# Fitting a nanobody to the helices of HicA

How can one protein surface accommodate both oily side chains and charged ones? This site on the bacterial toxin HicA sets leucines, isoleucines and a tyrosine beside glutamates and histidines, mostly on helices. Nonpolar groups gain from leaving water, while polar groups pay for burial unless they find new partners.

The target sequence is: MNIDGLKNPKNVKFEDLLKICIHYFGKPRITGSHHIFKTPWKGDPRINIQKDGKMAKPYQVKMVLRALEKLEEKHGS

The starting nanobody is: EVQLVESGGGVVQPGGSLRLSCAASGFDFSLFSMSWVRQAPGKGPEWVSYIFFLGKTARYADSVKGRFTISRDNSKNTLYLQMNSLRPEDTALYYCAKPKSPTGTGFDLLSSQGTLVTVSS

In silico complex, binder last:
Amino acid sequence: MNIDGLKNPKNVKFEDLLKICIHYFGKPRITGSHHIFKTPWKGDPRINIQKDGKMAKPYQVKMVLRALEKLEEKHGS
Amino acid sequence: EVQLVESGGGVVQPGGSLRLSCAASGFDFSLFSMSWVRQAPGKGPEWVSYIFFLGKTARYADSVKGRFTISRDNSKNTLYLQMNSLRPEDTALYYCAKPKSPTGTGFDLLSSQGTLVTVSS
Repeated sequence: MNIDGLKNPKNVKFEDLLKICIHYFGKPRITGSHHIFKTPWKGDPRINIQKDGKMAKPYQVKMVLRALEKLEEKHGS
Repeated sequence: EVQLVESGGGVVQPGGSLRLSCAASGFDFSLFSMSWVRQAPGKGPEWVSYIFFLGKTARYADSVKGRFTISRDNSKNTLYLQMNSLRPEDTALYYCAKPKSPTGTGFDLLSSQGTLVTVSS
């Protein structure tokens, strides 16, 4: 899978987003349709993704990308 | 099976340029930060440069800052090192490296041969 696909949030499959989140943040806590991931920081961005058919919701993809950017900043400092 | 195959080395004069490539296979390349490491004759490995998984941030050893540029092309599963203003002390076997984990800093120098760069007049 290619992480650059997150730059097009309307065209991201949920399974791909789930694999990406698991890769960086580990196993989610599942509550109903929500897959909630812990982050190594307090507060925002928080990672909560939901299946909507085969696709991920675009705003949740955007939040994941923000979280990945923050993760890169922490390791880059 | 993870494979990293380096190429682009050669013999150049001081002040010259080379572009190294690292072809990656057997893993989801775009999900990993990547590094270049070099080993000069008779010395231990020296970290050269690091590019993060999103490609927004790169880091360089002080000895190469301003002369070397790391980059990546996730569509080709390829890592690059543009080396300019080469000096004799840049002579080394150059390896690309994958971290052991997505958030770790350790290197996994798998069974690669590296690519030899010789800077000599």

Numbering runs sequentially along each chain and follows no antibody scheme. Every structure and binding effect here comes from computation, not from measurement. Each candidate is compared with the parent sequence, meaning the best design up to that point.

## F53L and G55N

The binder's F53 lies against target Y24, L68, L71 and E72, while its G55 only grazes E72. What happens when they become leucine and asparagine?

Predicted binding is reduced, and the parent sequence stays. The model cannot place the candidate reliably. Leucine may cover less of the patch than the ring does, or asparagine may suit the loop less than glycine; the pair leaves both possibilities open.

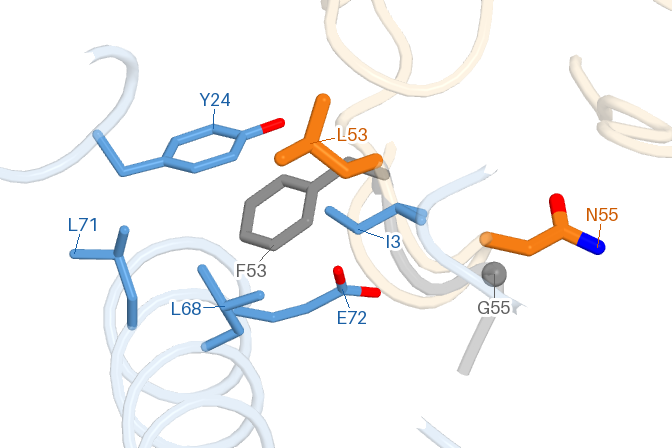
F53L and G55N near target I3, Y24, L68, L71 and E72, with old side chains gray, new ones orange and target residues blue. These views use one predicted model apiece and draw its polar contacts as dashes; the description keeps to bonds found in a majority of the models.

## K56N

The binder's K56 forms a salt bridge with target E69 and a backbone hydrogen bond to E72. How much does its charge matter?

With asparagine, predicted binding is essentially unchanged, and the mutation is not kept. The backbone bond survives, while the salt bridge and a hydrogen bond from binder T57 to target E72 disappear. Perhaps water competes well enough that these pairings add little.

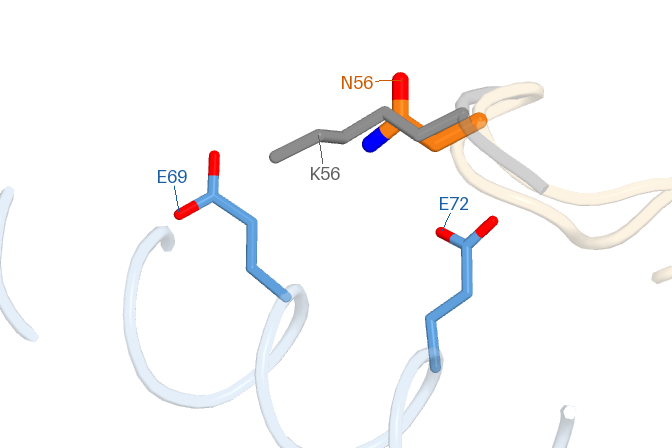
K56N beside target E69 and E72.

## F52S

The binder's F52 rests on target E72, H75 and G76. What does trading this ring for a small hydroxyl group do?

The modelled interaction gets stronger, and F52S enters the parent sequence. Serine touches E72 and hydrogen-bonds to it. Nearby bonds to that glutamate rearrange: binder G55 gains one through its backbone, while K56 and T57 lose theirs. A carboxylate plausibly prefers a compact donor to a bulky nonpolar neighbour.

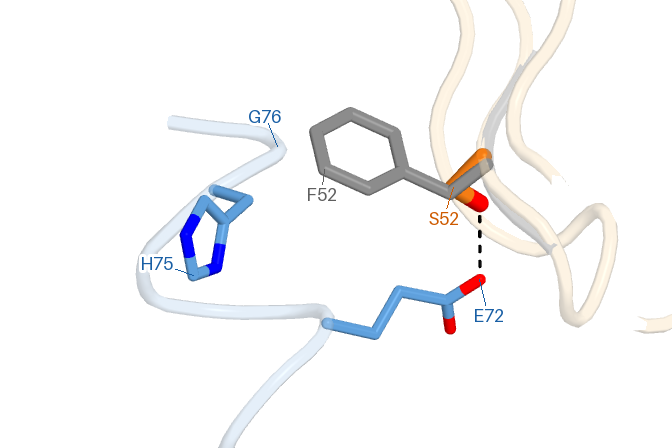
F52S with target E72, H75 and G76.

## L54N and P102Q

The binder's L54 nestles among target I3, L68, E69 and E72, bonding to E72 through its backbone, and its P102 meets target H23. How do two amide side chains fare here?

The predicted effect is strongly negative, so both are dropped. No dependable bound arrangement emerges. Putting a polar group in leucine's partly oily surroundings is a likely cost, though losing proline's rigidity could also contribute.

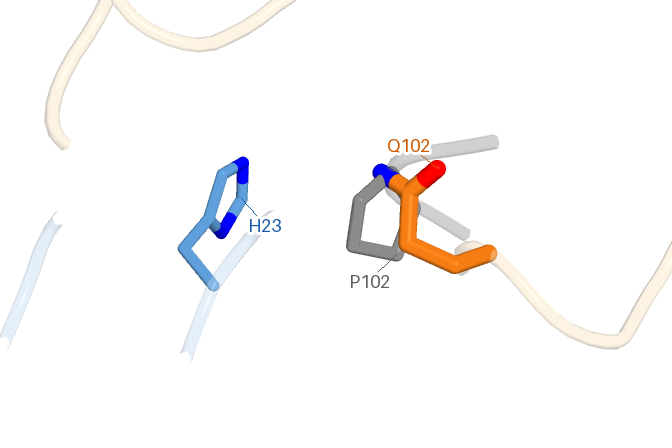
P102Q near target H23, with the candidate laid onto the parent sequence's pose.

## L31F

The binder's L31 contacts target I3, H23 and Y24, with backbone hydrogen bonds to the latter two. What difference does an aromatic ring make?

Very little: predicted binding holds level, and leucine stays. Phenylalanine reaches target M1, I3, I20 and H23 and keeps the backbone bond to Y24, while binder D28 gains a salt bridge with target K19. The position seems to accept either hydrophobic shape, with no net benefit from the new contacts.

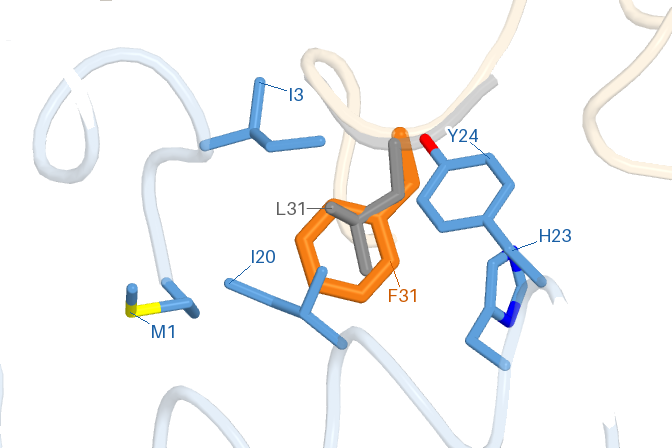
L31F among target M1, I3, I20, H23 and Y24.

## P102G and T103F

In the binder's third binding loop, P102 touches target H23, and T103 lies against target H75 and bonds to it through the backbone. What comes of a flexible glycine followed by a large ring?

The candidate is about as likely to bind, by the model, and is set aside. G102 only brushes target H23 and Y24, while F103 covers Y24, L71 and H75. The backbone bond to H75 goes, as does the one from binder L31 to H23. Gains and losses may cancel.

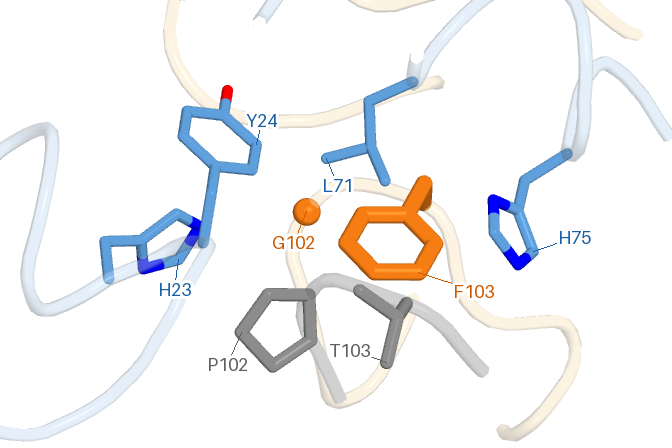
P102G and T103F with target H23, Y24, L71 and H75.

## S30T and R59Y

The binder's S30 hydrogen-bonds to the backbone of target M1 and I3 and touches N2 and I3. Its R59 meets the target's other end, touching G76 and bonding to the backbone of S77. How do threonine and tyrosine compare?

Predicted binding is greatly reduced, and neither is retained. The complex is too uncertain to read contacts from. An added methyl might crowd the target's first residues, or tyrosine might fail to replace arginine's bond.

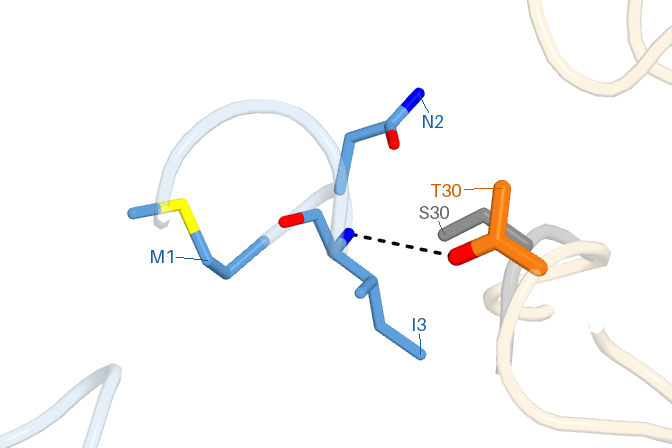
S30T beside target M1, N2 and I3.

## S52R and F53I

The binder's S52 hydrogen-bonds to target E72, and its F53 leans on Y24 and E72. What if a positive charge approaches that glutamate while the ring becomes isoleucine?

The modelled interaction gets much weaker, and the parent sequence stands. There is no trustworthy placement to inspect. Arginine may be too large despite its complementary charge, and branched isoleucine may substitute poorly for a flat ring.

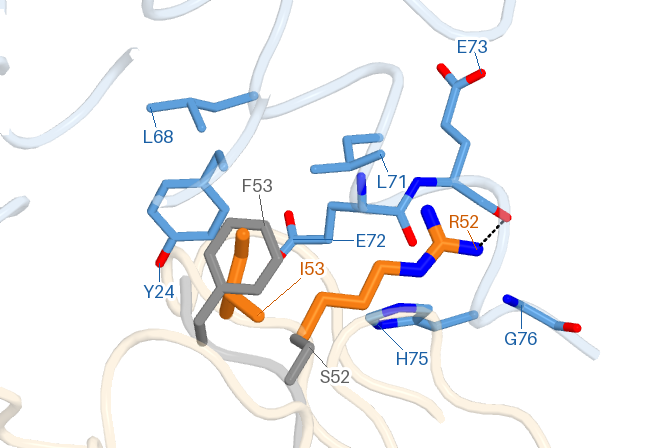
S52R and F53I near target Y24, L68, L71, E72 and H75.

## T105R

The binder's T105 makes no lasting contact with HicA. Does a long, charged arginine change anything?

The predicted effect is neutral, and threonine remains. Arginine finds no steady partner either, which suggests that this position lies outside the working interface.

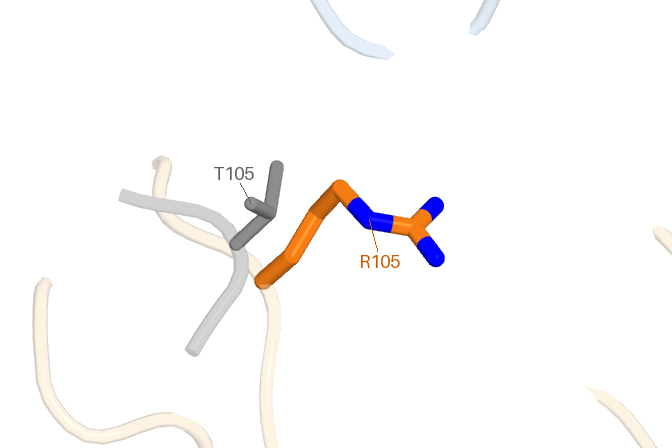
T105R, with no target residue close enough to draw.

## F32Y and A58I

The binder's F32 touches target H23, while its A58 has no consistent target contact. What follows from adding a hydroxyl to one and bulk to the other?

Predicted binding is improved, and both mutations join the parent sequence. Y32 only skims target H23 and Y24, I58 still has no steady contact, and binder L31 loses its backbone bond to H23. These contacts do not explain the gain, and neither mutation can be credited separately.

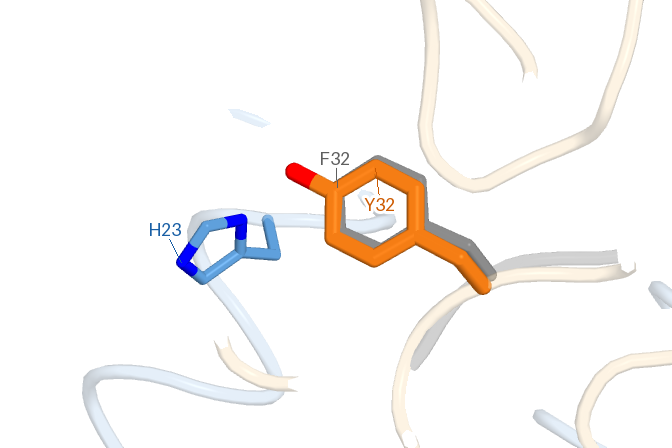
F32Y next to target H23.

## T103L

In this parent sequence, binder T103 sits against target L71. How does a more hydrophobic side chain do there?

The modelled interaction is about as strong as before, so leucine is not adopted. It touches both L71 and H75 on the target. As with the earlier phenylalanine, extra nonpolar surface here seems tolerated but unrewarded.

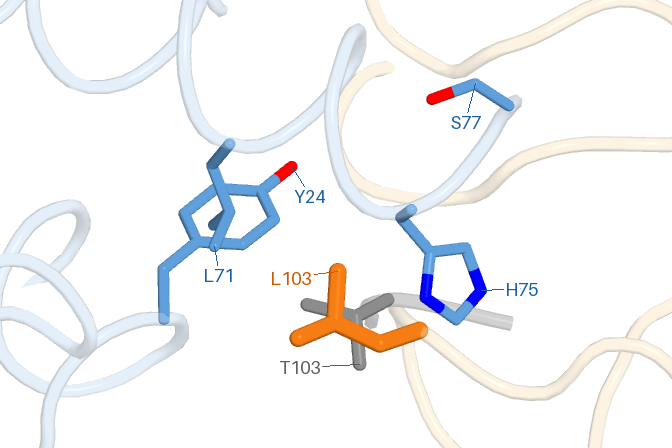
T103L with target Y24, L71, H75 and S77.

## F53N and T57R

The binder's F53 covers target Y24, L68 and E72, and its T57 touches G76. Where do asparagine and arginine take the design?

This candidate is far less likely to bind, by the model, and is discarded. Its position on HicA is unresolved. Asparagine offers little to a tyrosine and leucine surface, making the lost ring a reasonable suspect, but arginine's share is unknown.

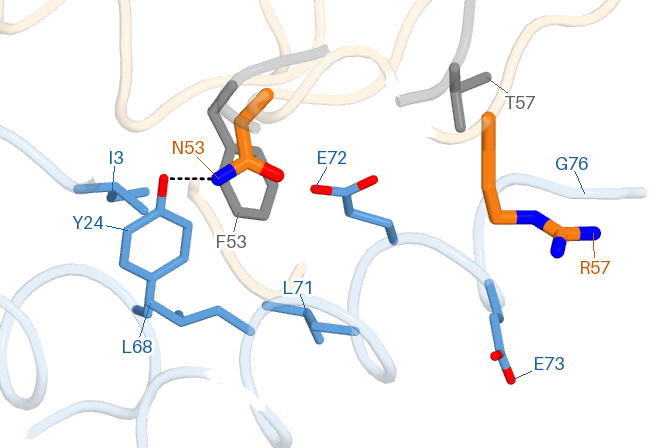
F53N and T57R near target Y24, L68, E72, E73 and G76.

## L31F and L54V

The binder's L31 meets target I3, H23 and Y24, while its L54 meets I3, L68, E69 and E72. What happens when the first grows and the second shrinks?

Predicted binding falls sharply, and both leucines stay. The model settles on no convincing complex. Because L31F alone is neutral in an earlier parent sequence, suspicion falls on valine's shorter reach, although the combination could be responsible.

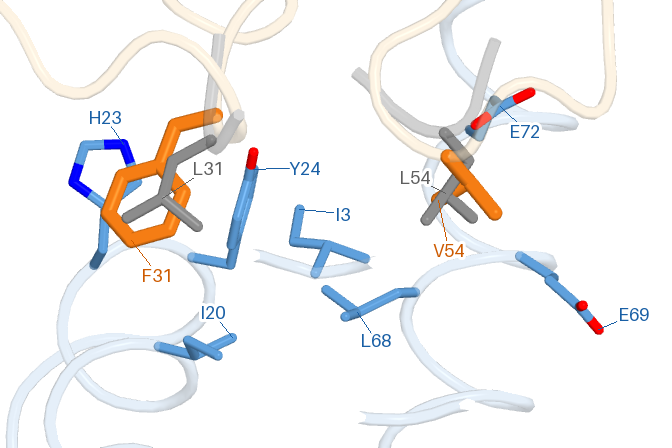
L31F and L54V around target I3, H23, Y24, L68, E69 and E72.

## T57Q

The binder's T57 contacts just G76 on the target. What does a longer, still uncharged, polar side chain do?

The predicted effect is positive, and T57Q is carried forward. Glutamine keeps the contact with G76 and extends along target E72 and E73. It shows no new hydrogen bond, so the benefit probably comes from covering more of the helix end.

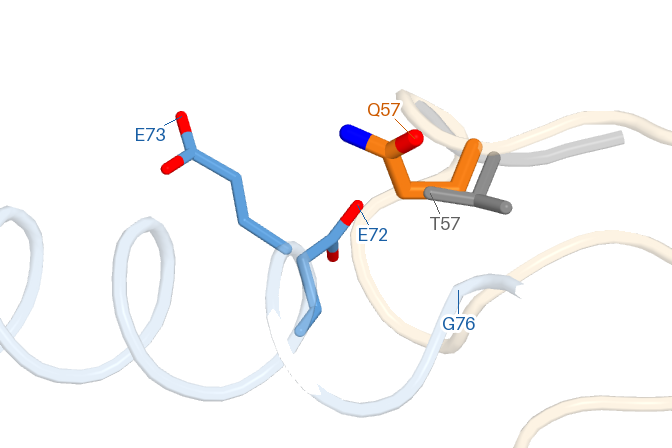
T57Q alongside target E72, E73 and G76.

## S30T and L54I

The binder's S30 bonds to the backbone of target M1 and I3, and its L54 now touches L65 as well as I3, L68, E69 and E72. How does the site respond to close chemical relatives of both?

The modelled interaction becomes far weaker, and the pair is rejected. No reliable binding geometry is found. Both new side chains branch next to the backbone, which could disturb a close fit, but either might account for the loss.

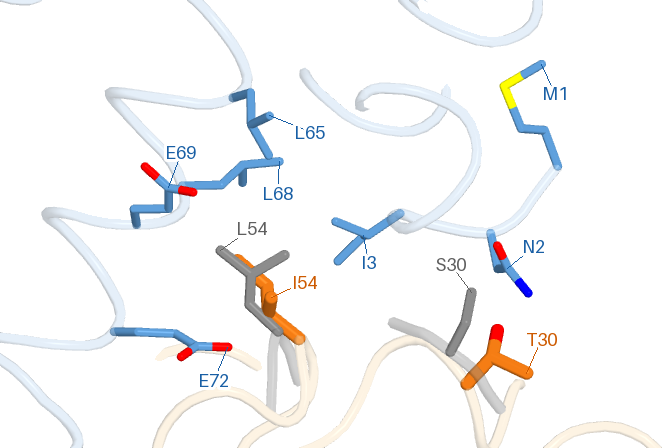
S30T and L54I with target M1, N2, I3, L65, L68, E69 and E72.

## L31Q

The binder's L31 rests against target I3, H23 and Y24, with a backbone bond to Y24. What is the effect of a polar glutamine in its place?

Predicted binding is much reduced, so leucine is retained. Glutamine still touches I3 and H23, keeps the Y24 bond and adds one to the backbone of target M1, but no longer lies against Y24. Binder S30 loses its bond to M1, while binder N74 gains a backbone bond to target N2. Since phenylalanine is tolerated here, hydrophobic cover seems to matter more than new hydrogen bonds.

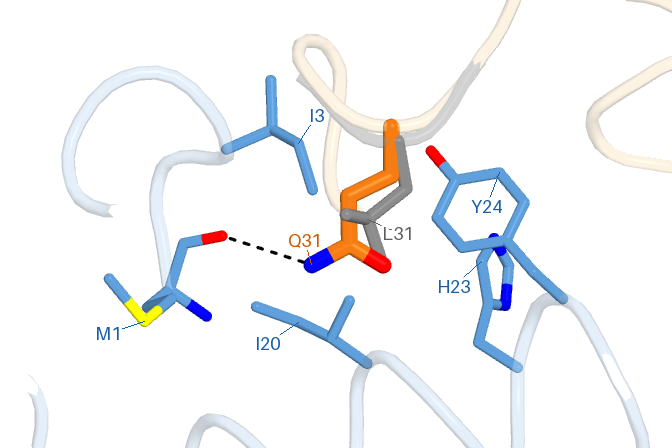
L31Q among target M1, I3, I20, H23 and Y24.

## L54Y and R59S

The binder's L54 sits between target I3 and the helix bearing L65, L68, E69 and E72, while its R59 bonds to the backbone of G76. What results from a larger residue at the first position and a smaller one at the second?

The model rates binding much less likely, and the parent sequence is kept. It offers no credible docked structure. Tyrosine may overfill leucine's space, and serine may be too short to reach the target's tail.

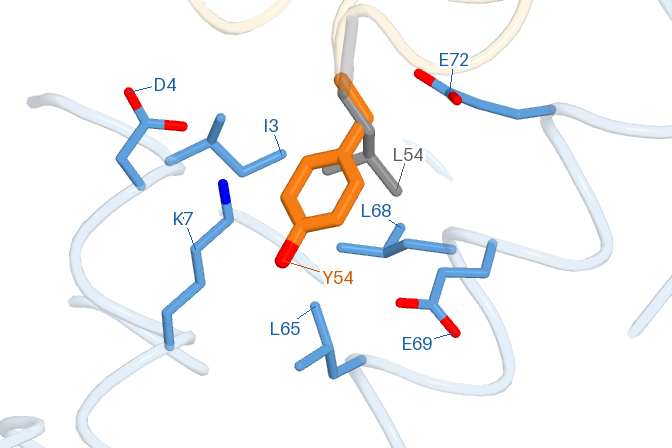
L54Y near target I3, D4, K7, L65, L68, E69 and E72.

## F53S

The binder's F53 contacts target Y24, L68 and E72. How does phenylalanine to serine play out here, one place along from position 52?

The predicted effect is large and negative, and phenylalanine stays. Although the candidate cannot be positioned with confidence, this single mutation ties the loss to position 53. The ring probably supplies nonpolar contact that serine cannot, consistent with the paired mutations that also remove it.

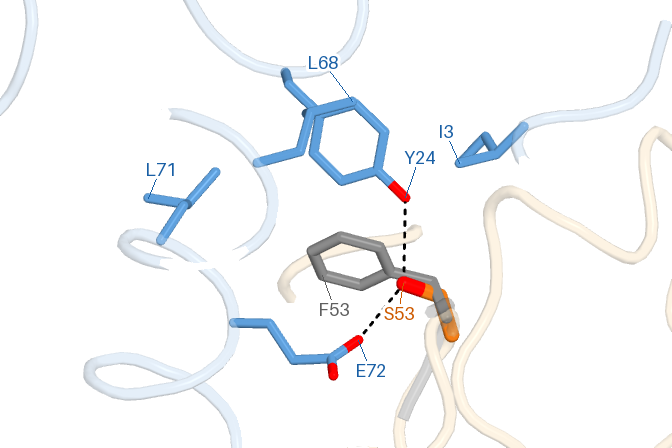
F53S with target I3, Y24, L68, L71 and E72.

## Y50F

The binder's Y50 touches target G76. Does its hydroxyl matter?

Predicted binding is effectively unchanged, and the mutation is left out. Phenylalanine makes the same contact, and binder G55 gains a backbone bond to target E72. The hydroxyl appears dispensable.

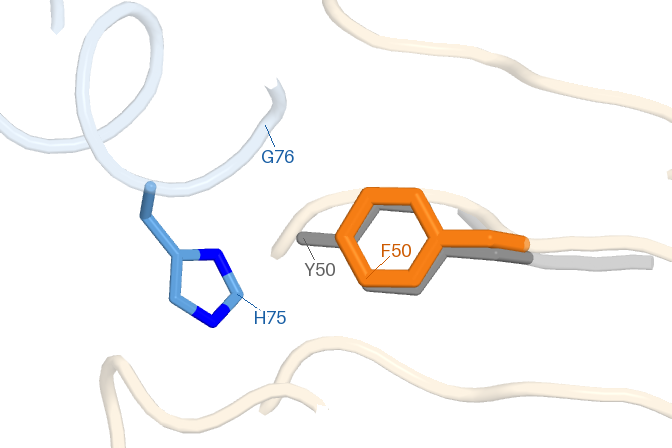
Y50F beside target H75 and G76.

## The resulting design

The best design overall is the T57Q candidate, which also carries F32Y, F52S and A58I. Its predicted binding is greatly improved over the start, and its interface is modelled with confidence.

Its sequence is: EVQLVESGGGVVQPGGSLRLSCAASGFDFSLYSMSWVRQAPGKGPEWVSYISFLGKQIRYADSVKGRFTISRDNSKNTLYLQMNSLRPEDTALYYCAKPKSPTGTGFDLLSSQGTLVTVSS

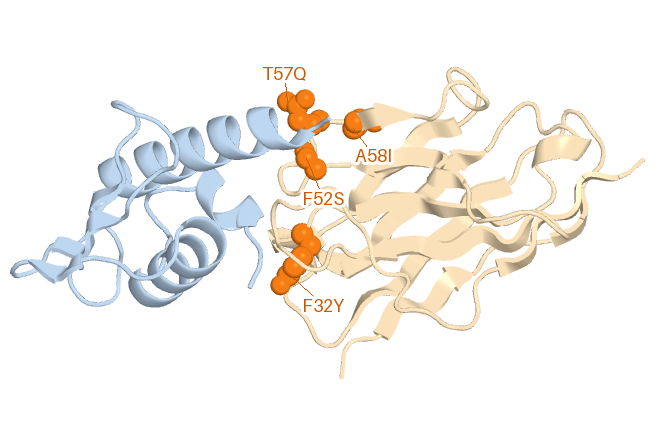
The whole final complex, with HicA pale blue, the nanobody pale orange and side chains that differ from the start as orange spheres.

## What HicA asks of a binder

The predictions favor a hydrophobic centre made of binder L31, F53 and L54, facing target I3, Y24, L65 and L68. Position 31 accepts leucine or phenylalanine, and position 53 does best with its ring. Every candidate that replaces L54 fares far worse, though each carries a second mutation.

Around that centre, the model prefers polar residues of suitable length: a small donor at binder position 52 for target E72, and glutamine at 57 along the helix end. Binder S30 and R59 bond to the backbone at the target's two ends and are prudent to keep, although neither is varied alone. Y32 and I58 are favored as a pair, for reasons the contacts leave unclear.

Binder positions 50, 56, 103 and 105 tolerate the mutations tried without predicted gain. The predictions argue against polar replacements in the hydrophobic centre and, more tentatively, against reshaping L54 or putting bulk at position 52.